# Fitting a nanobody to a DUF1232 domain protein

How can one binder satisfy both an oily helix face and a loop crowded with aspartates? This site on a DUF1232 domain-containing protein from unclassified Deltaproteobacteria presents both. All structures and binding outcomes here are computed, with no affinity measurements behind them.

Target: MSESIVPHISPMTRFVFQHHFERGERPRSELLAGLERWRRQLAEVKRTREFFDAQLAERLLRAAGCLLEELGRANLSAHQRDAISAAILYLVDDDDGEPDFESLIGLDDDAEVMQAVARFVGLDEVAGFFD

Starting nanobody: QVQLQESGGGLVQAGGSLRLSCAASGNLSRFEYAGWYRQAPGKEREFVASITSSGSTLYADSVKGRFTISRDNAKNTVYLQMNSLKPEDTAVYYCAVGRKVTKDFPINADYWGQGTQVTVSS

Predicted structure:
């Protein structure tokens, strides 16, 4: 299933994405809470880390927000809704407890997932954030 | 809060097979994944295989096609079937479980077993 949605990611990244995809669409409140937590982490990292790709992180946050808004529309298939949920969870979900700055280091994989899902749901402008 | 006990290790000749078992003291459904890791003398611990609560699997390249991970929820047990064993598979094998599958996978599992020795002679 995920091969057709996110065709060019590593086996490790696919394993994680597939897990979130199989959970199905999660409630908006859960997705939004995750994005708000991630935004706070980004703000803290920007204040404390000298070598951090803040522009890529901001593009990821914007793309995730656009995808979350798209879930409010009536024209998405179930698989498209599940893919949006999985992309957002891939970006923001972590172990319970305090988020680790190391979770923000591998943003290239996050960008690949986000771009692929944006294309899968027809949001080519959002996918273009990562060209 | 959960205890993991591995069994089934031992000495086997190259080309042979072993089946490792990992019995959990608690309900495995609390954890999104279970997995096997190994550590050879003088090396860092490395990922071997993982299985999610939905049954999806992931294998290290070095064991793909030779090892099979499975779970039996009724017995609260995770298995690793190891076929076509090579001397390079010699290691202490650890069972582990994690509450969430995150992009930090497979670095940090939440609970670990004590390990079982697998020795593959040439």
């Amino acid at each position: 299933m995920s091969e057709s949605i996110v065709p060019h990611i590593s086996p490790m990244t696919r394993f994680v994405f597939q897990h979130h995809f199989e959970r199905g669409e999660r409630p908006r409140s859960e997705l939004l809470a995750g994005l708000e937590r991630w935004r706070r982490q980004l703000a803290e990292v920007k204040r404390t880390r000298e070598f951090f790709d803040a522009q890529l992180a901001e593009r990821l946050l914007r793309a995730a927000g656009c995808l979350l808004e798209e879930l409010g529309r009536a024209n998405l298939s179930a698989h498209q809704r599940d893919a949006i949920s999985a992309a957002i969870l891939y970006l923001v979900d972590d172990d319970d407890g305090e988020p680790d700055f190391e979770s923000l280091i591998g943003l290239d994989d996050d960008a690949e997932v986000m771009q692929a899902v944006a294309r899968f749901v027809g949001l080519d402008e959002v996918a273009g954030f990562f060209d | 809060q959960v205890q993991l006990q591995e069994s089934g290790g031992g000495l086997v000749q190259a080309g042979g097979s072993l089946r490792l078992s990992c019995a959990a003291s608690g309900n495995l459904s609390r954890f999104e994944y279970a997995g096997w890791y190994r550590q050879a003398p003088g090396k860092e611990r490395e990922f071997v295989a993982s299985i999610t609560s939905s049954g999806s699997t992931l294998y290290a390249d070095s064991v793909k096609g030779r090892f099979t991970i499975s779970r039996d929820n009724a017995k609260n047990t995770v298995y690793l079937q190891m076929n076509s064993l090579k001397p390079e598979d010699t290691a202490v094998y650890y069972c582990a479980v994690g509450r969430k599958v995150t992009k930090d996978f497979p670095i940090n599992a939440d609970y670990w077993g004590q390990g079982t020795q697998v020795t593959v002679s040439s």

Numbering is sequential along each chain, not an antibody scheme. Each variant mutates the reference, the best nanobody so far, and is compared with it.

## 1. L58F + V101I

The nanobody's Leu58, in CDR2, rests on target Pro11, Met12 and Phe15, and its Val101, in CDR3, on Val16 and His19. What happens when both grow?

Prediction: Computed binding goes down, and the start remains the reference. No reliable pose emerges. Crowding is possible, but neither mutation can be singled out.

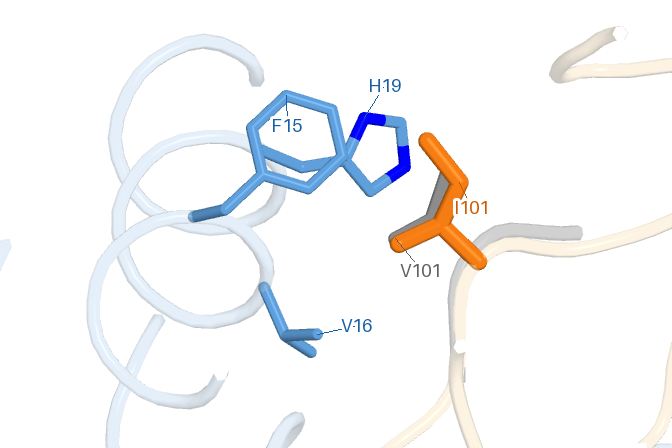
V101I near target Phe15, Val16 and His19, with the old side chain gray, the new one orange and target residues blue. Throughout, dashed lines are the polar contacts of just the one model drawn; the text follows the consensus of the predictions, so the two can differ.

## 2. S56N + L58I

In CDR2, Ser56 hydrogen-bonds to target Glu22, while Leu58 covers Pro11, Met12 and Phe15. How do an amide and an isomer compare?

Prediction: The variant is much more likely to bind, by the model, and becomes the reference. Both positions keep their partners, and the nanobody's Thr102 leaves target Asp93. A subtly better fit is plausible, though the contacts do not explain the gain.

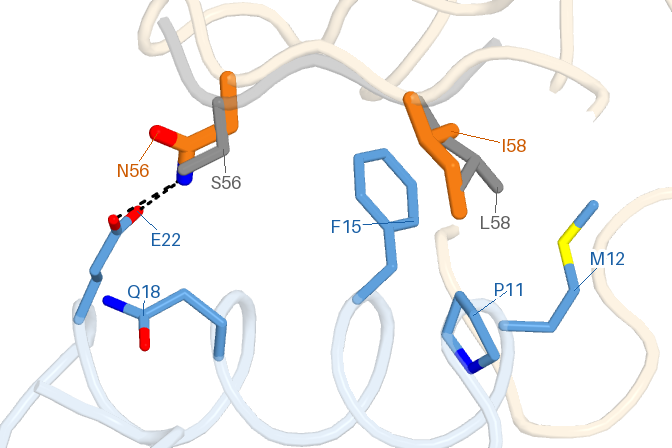
S56N + L58I with target Pro11, Met12, Phe15 and Glu22.

## 3. E32R + I58F

Glu32, in CDR1, touches and hydrogen-bonds to target His19; Ile58 lies on Pro11, Met12 and Phe15. What do a charge reversal and a ring bring?

Prediction: The pair is predicted to be severely damaging, leaving the pose uncertain. Arginine cannot accept a hydrogen bond as glutamate can, and phenylalanine may fit poorly.

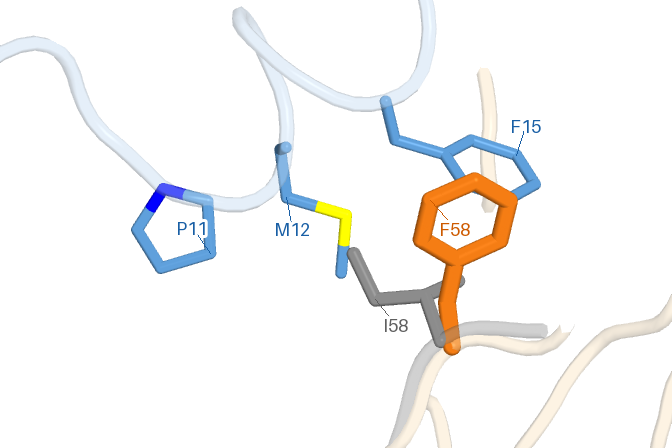
I58F overlaid on the reference pose, beside target Pro11, Met12 and Phe15.

## 4. E32R + R99A

Glu32 engages target His19, and Arg99, in CDR3, forms a salt bridge with target Asp96. Can arginine move from one loop to the other?

Prediction: Computed binding falls sharply, with no dependable placement. Alanine cannot make the salt bridge, and Arg32 may suit the histidine poorly; either could be responsible.

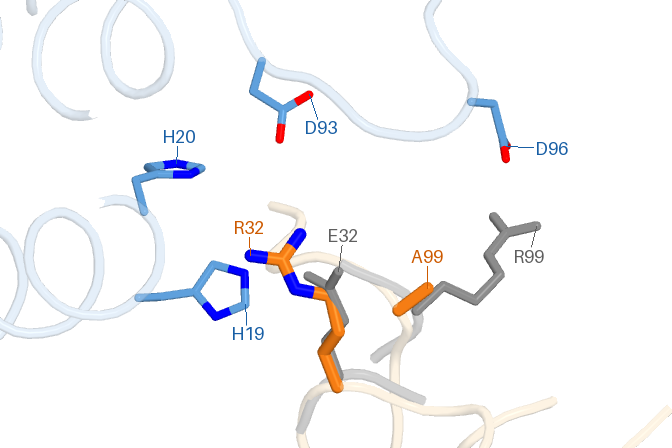
E32R + R99A overlaid on the reference pose, near target His19 and Asp96.

## 5. N56S + K103H

Asn56 hydrogen-bonds to target Glu22. Lys103, in CDR3, touches target Tyr90, bonds to the Leu91 backbone and pairs with Asp110. How do serine and histidine fare?

Prediction: The variant is predicted to bind far more weakly, and its pose is unresolved. Histidine, shorter and mostly neutral, probably cannot replace lysine, but the serine also undoes part of an earlier improvement.

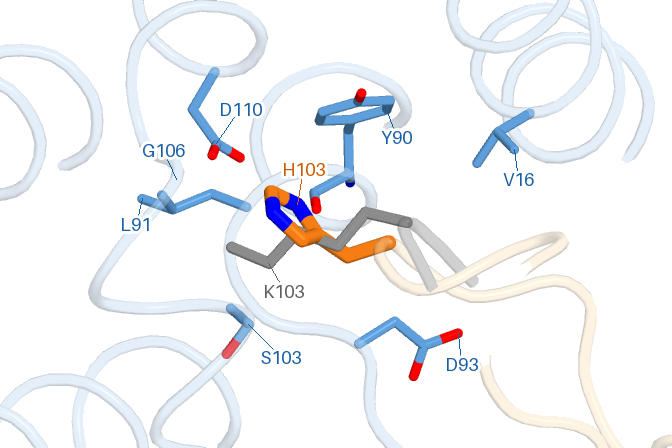
K103H with target Tyr90, Leu91 and Asp110.

## 6. N56I + V101P

Asn56 bonds to target Glu22, and Val101 sits against Val16 and His19. What follows from isoleucine and proline here?

Prediction: These mutations are predicted to destabilize the complex greatly. The model finds no convincing arrangement. Isoleucine's side chain cannot hydrogen-bond, and proline may distort CDR3.

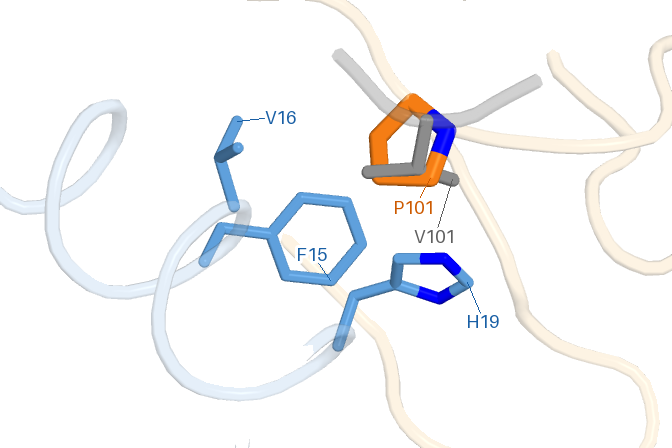
V101P near target Phe15, Val16 and His19.

## 7. T102N + K103N

Thr102 touches target Asp94, and Lys103 engages Tyr90, Leu91 and Asp110. What if both become asparagine?

Prediction: Computed binding drops steeply. The nanobody docks differently, and neither asparagine holds a lasting contact. Losing lysine's charge and reach is a plausible cause, though it is not isolated.

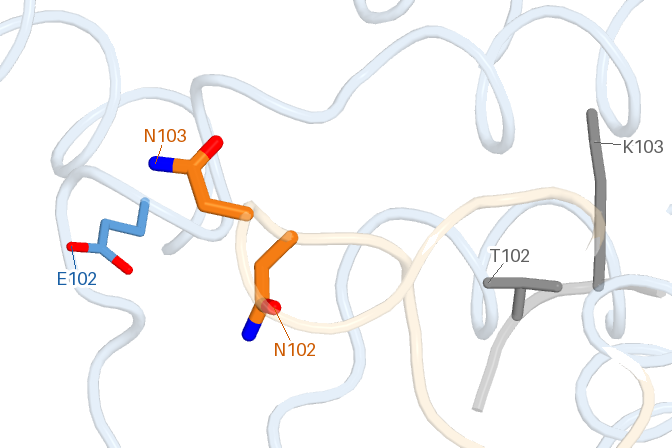
T102N + K103N near target Glu102, with the reference overlaid on the new pose.

## 8. I58K + V101A

Ile58 meets target Pro11, Met12 and Phe15; Val101 meets Val16 and His19. How does the helix receive a charge and a smaller side chain?

Prediction: By the model, binding is much less likely, and no pose is trustworthy. Lysine may be costly to bury, while alanine presumably covers less surface.

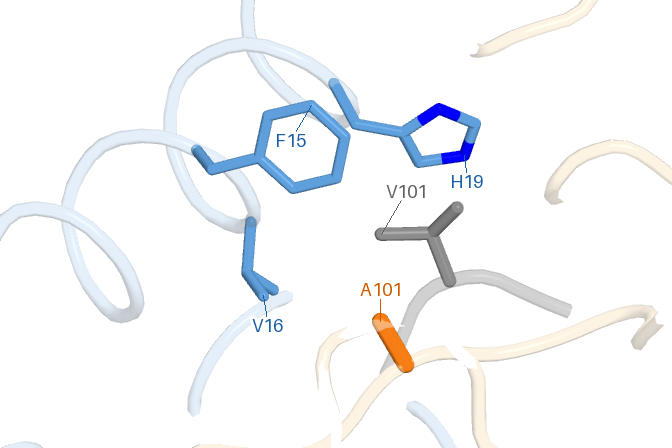
V101A overlaid on the reference pose, beside target Phe15, Val16 and His19.

## 9. K100I + T102E

Lys100 pairs with target Asp93 and bonds to the backbone of Asp94, a residue Thr102 also touches. What does a more negative CDR3 do?

Prediction: The change is predicted to be very damaging, and the docking becomes doubtful. Removing a cation while adding a carboxylate probably makes the acidic loop repulsive.

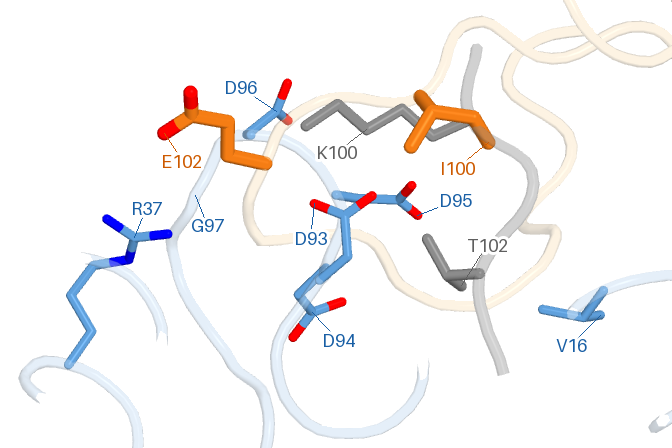
K100I + T102E overlaid on the reference pose, near target Asp93, Asp94 and Asp95.

## 10. T52S + D104N

Thr52, in CDR2, leans on target Phe15, and Asp104, in CDR3, only grazes target Ser103. What comes of removing a methyl group and a charge?

Prediction: The pair is predicted to be advantageous and is carried forward. Asn104 hydrogen-bonds to target Asp95 and Asp100, and Thr102 also bonds to Asp95. Ser52 stays on Phe15, joined by the nanobody's Asn56 and Val101. Trading a repelled carboxylate for a hydrogen-bond donor likely helps, although serine may contribute.

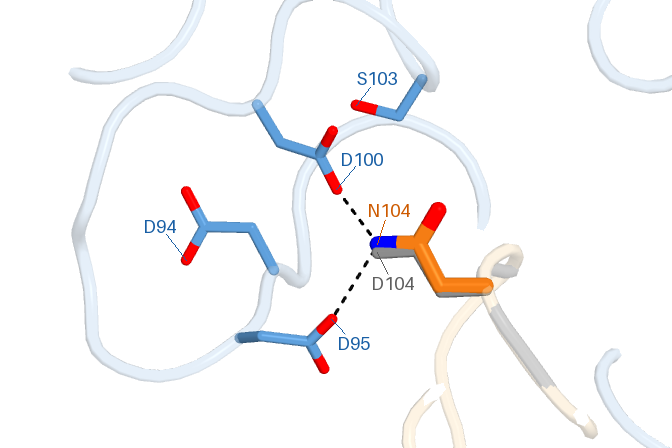
D104N with target Asp95, Asp100 and Ser103.

## 11. S52G + I58F

Ser52 contacts target Phe15, while Ile58 spans Pro11, Met12 and Phe15. What happens when one shrinks and the other grows?

Prediction: Much weaker binding is predicted. Gly52 scarcely reaches Phe15, and Phe58 keeps Pro11 and Phe15 but misses Met12. The nanobody's Asn56 loses target Glu22, and its Asn108 no longer rests on Asp95. The ring may displace CDR2, though it is never tested alone.

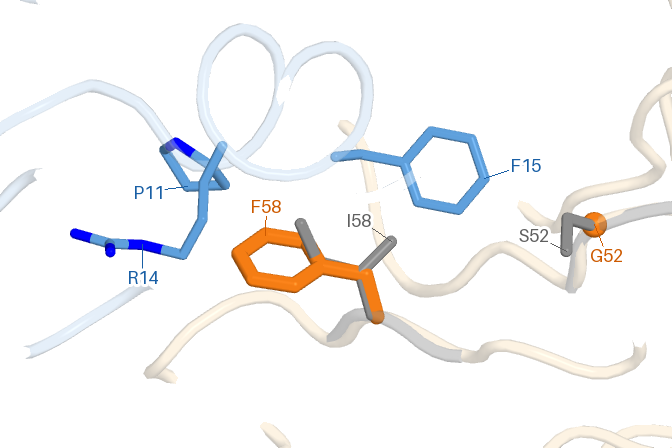
S52G + I58F near target Pro11, Arg14 and Phe15, with the reference overlaid on the new pose.

## 12. I58L + V101H

Ile58 covers target Pro11, Met12 and Phe15, and Val101 nestles among Phe15, Val16 and His19. How do leucine and histidine serve?

Prediction: Computed binding goes far down, without a credible pose. Leucine was accommodated in the starting design, so the polar histidine ring is the likelier obstacle.

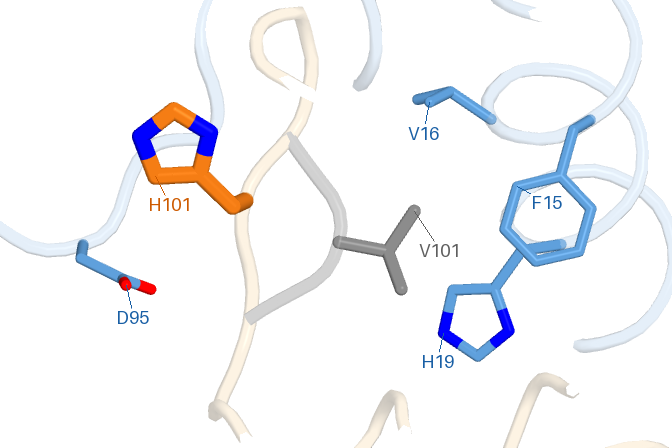
V101H with target Phe15, Val16 and His19.

## 13. S54A + I58E

Ser54, in CDR2, hydrogen-bonds to target Glu22; Ile58 lies against Pro11, Met12 and Phe15. What results from alanine and glutamate?

Prediction: Strong destabilization of the complex is predicted. Ala54 makes no persistent contact. Glu58 forms a salt bridge with target Arg14 but leaves Met12 and approaches the like-charged Glu3. The nanobody's Lys64 nears Arg14, and its Asn104 loses Asp95. The new ion pair apparently cannot repay these costs.

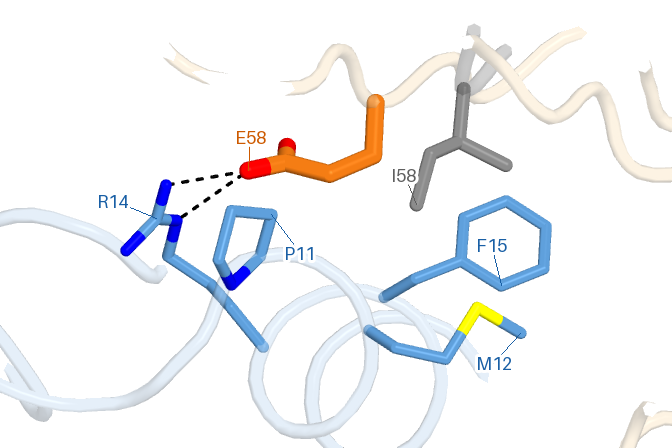
I58E with target Pro11, Met12, Arg14 and Phe15.

## 14. N104T + F105L

In CDR3, Asn104 bonds to target Asp95 and Asp100, and Phe105 lies across Met12, Phe15 and Val16. What do smaller side chains do?

Prediction: The variant is less likely to bind, by the model. Thr104 rests on target Ser103 instead, and Leu105 only brushes Met12. The nanobody's Thr102 and Asn108 lose their bonds to Asp95. Both the polar and the oily grip seem to loosen.

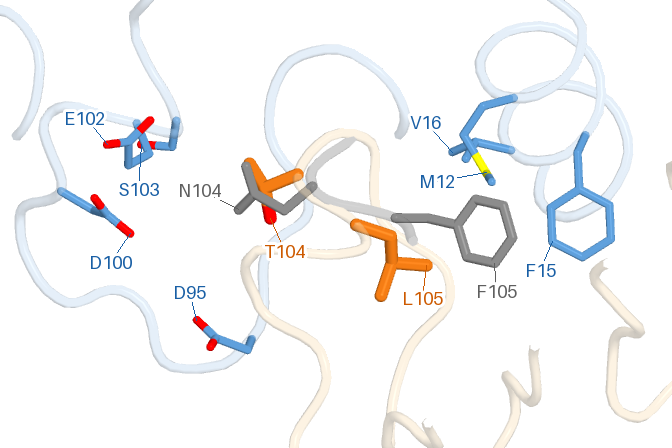
N104T + F105L with target Met12, Phe15, Val16, Asp95 and Asp100.

## 15. N56G + I58L

Asn56 touches target Phe15 and bonds to Glu22, while Ile58 covers Pro11, Met12 and Phe15. How do glycine and leucine compare?

Prediction: The variant is predicted to bind more weakly. Leu58 keeps the same partners, but Gly56 hardly meets Phe15, and the nanobody's Ser54 also loses its bond to Glu22. Poorer anchoring of CDR2 is a likely reason.

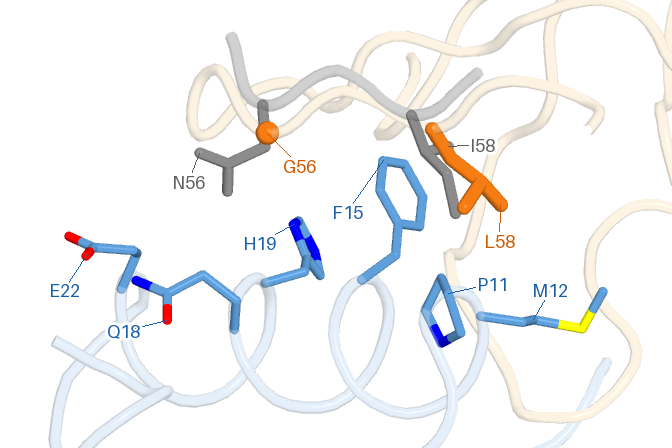
N56G + I58L with target Pro11, Met12, Phe15 and Glu22.

## 16. V101I + I107E

Val101 touches target Phe15, Val16 and His19; Ile107, also in CDR3, has no regular partner. What do an extra carbon and an acid change?

Prediction: Computed binding goes up, making this the reference. Ile101 keeps the same neighbors and Glu107 stays unengaged, so the contacts leave the gain unexplained. Isoleucine may fill the space better, but its setback alongside L58F suggests that context matters.

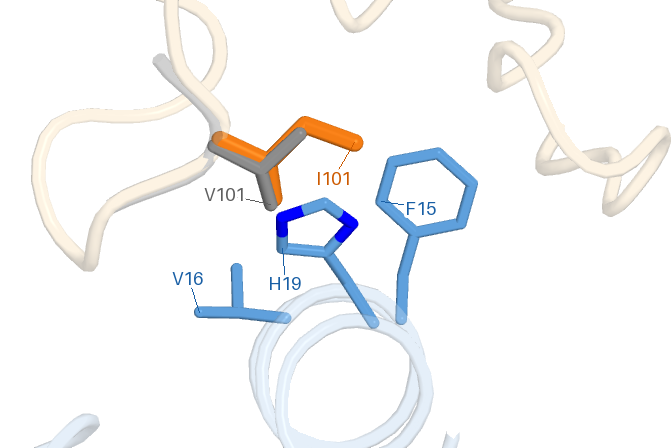
V101I with target Phe15, Val16 and His19.

## What does this target want?

The best design carries T52S + S56N + L58I + V101I + D104N + I107E. It has a confidently modelled interface and is predicted to bind far more tightly than the start.

Final nanobody: QVQLQESGGGLVQAGGSLRLSCAASGNLSRFEYAGWYRQAPGKEREFVASISSSGNTIYADSVKGRFTISRDNAKNTVYLQMNSLKPEDTAVYYCAVGRKITKNFPENADYWGQGTQVTVSS

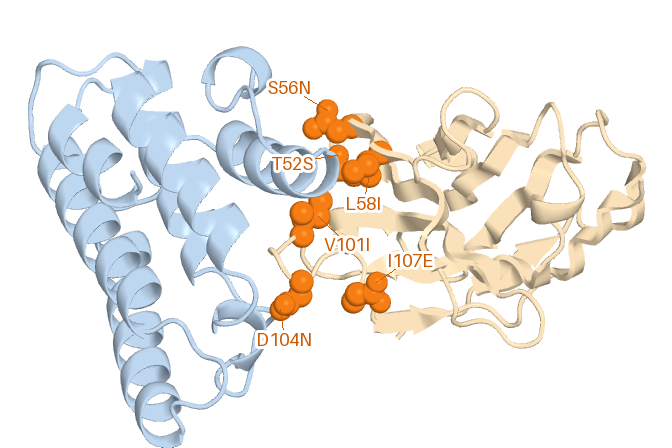
The final complex, with the target pale blue, the nanobody pale orange and mutated side chains as orange spheres.

Over the target's Pro11, Met12, Phe15 and Val16, the predictions favor branched aliphatic residues at nanobody positions 58 and 101 and phenylalanine at 105. Along the same helix they favor polar partners: Glu32 for target His19, and Ser54 and Asn56 for target Glu22.

For the acidic region, they favor cations and hydrogen-bond donors: Lys100 for target Asp93, Lys103 for target Asp110, and Asn104 for target Asp95 and Asp100.

They disfavor rings or charges at nanobody position 58, proline, alanine or histidine at 101, glycine at 52 or 56, loss of the CDR3 cations, and carboxylates facing the aspartate loop. Because every mutation came paired with another, each single-position preference remains an inference.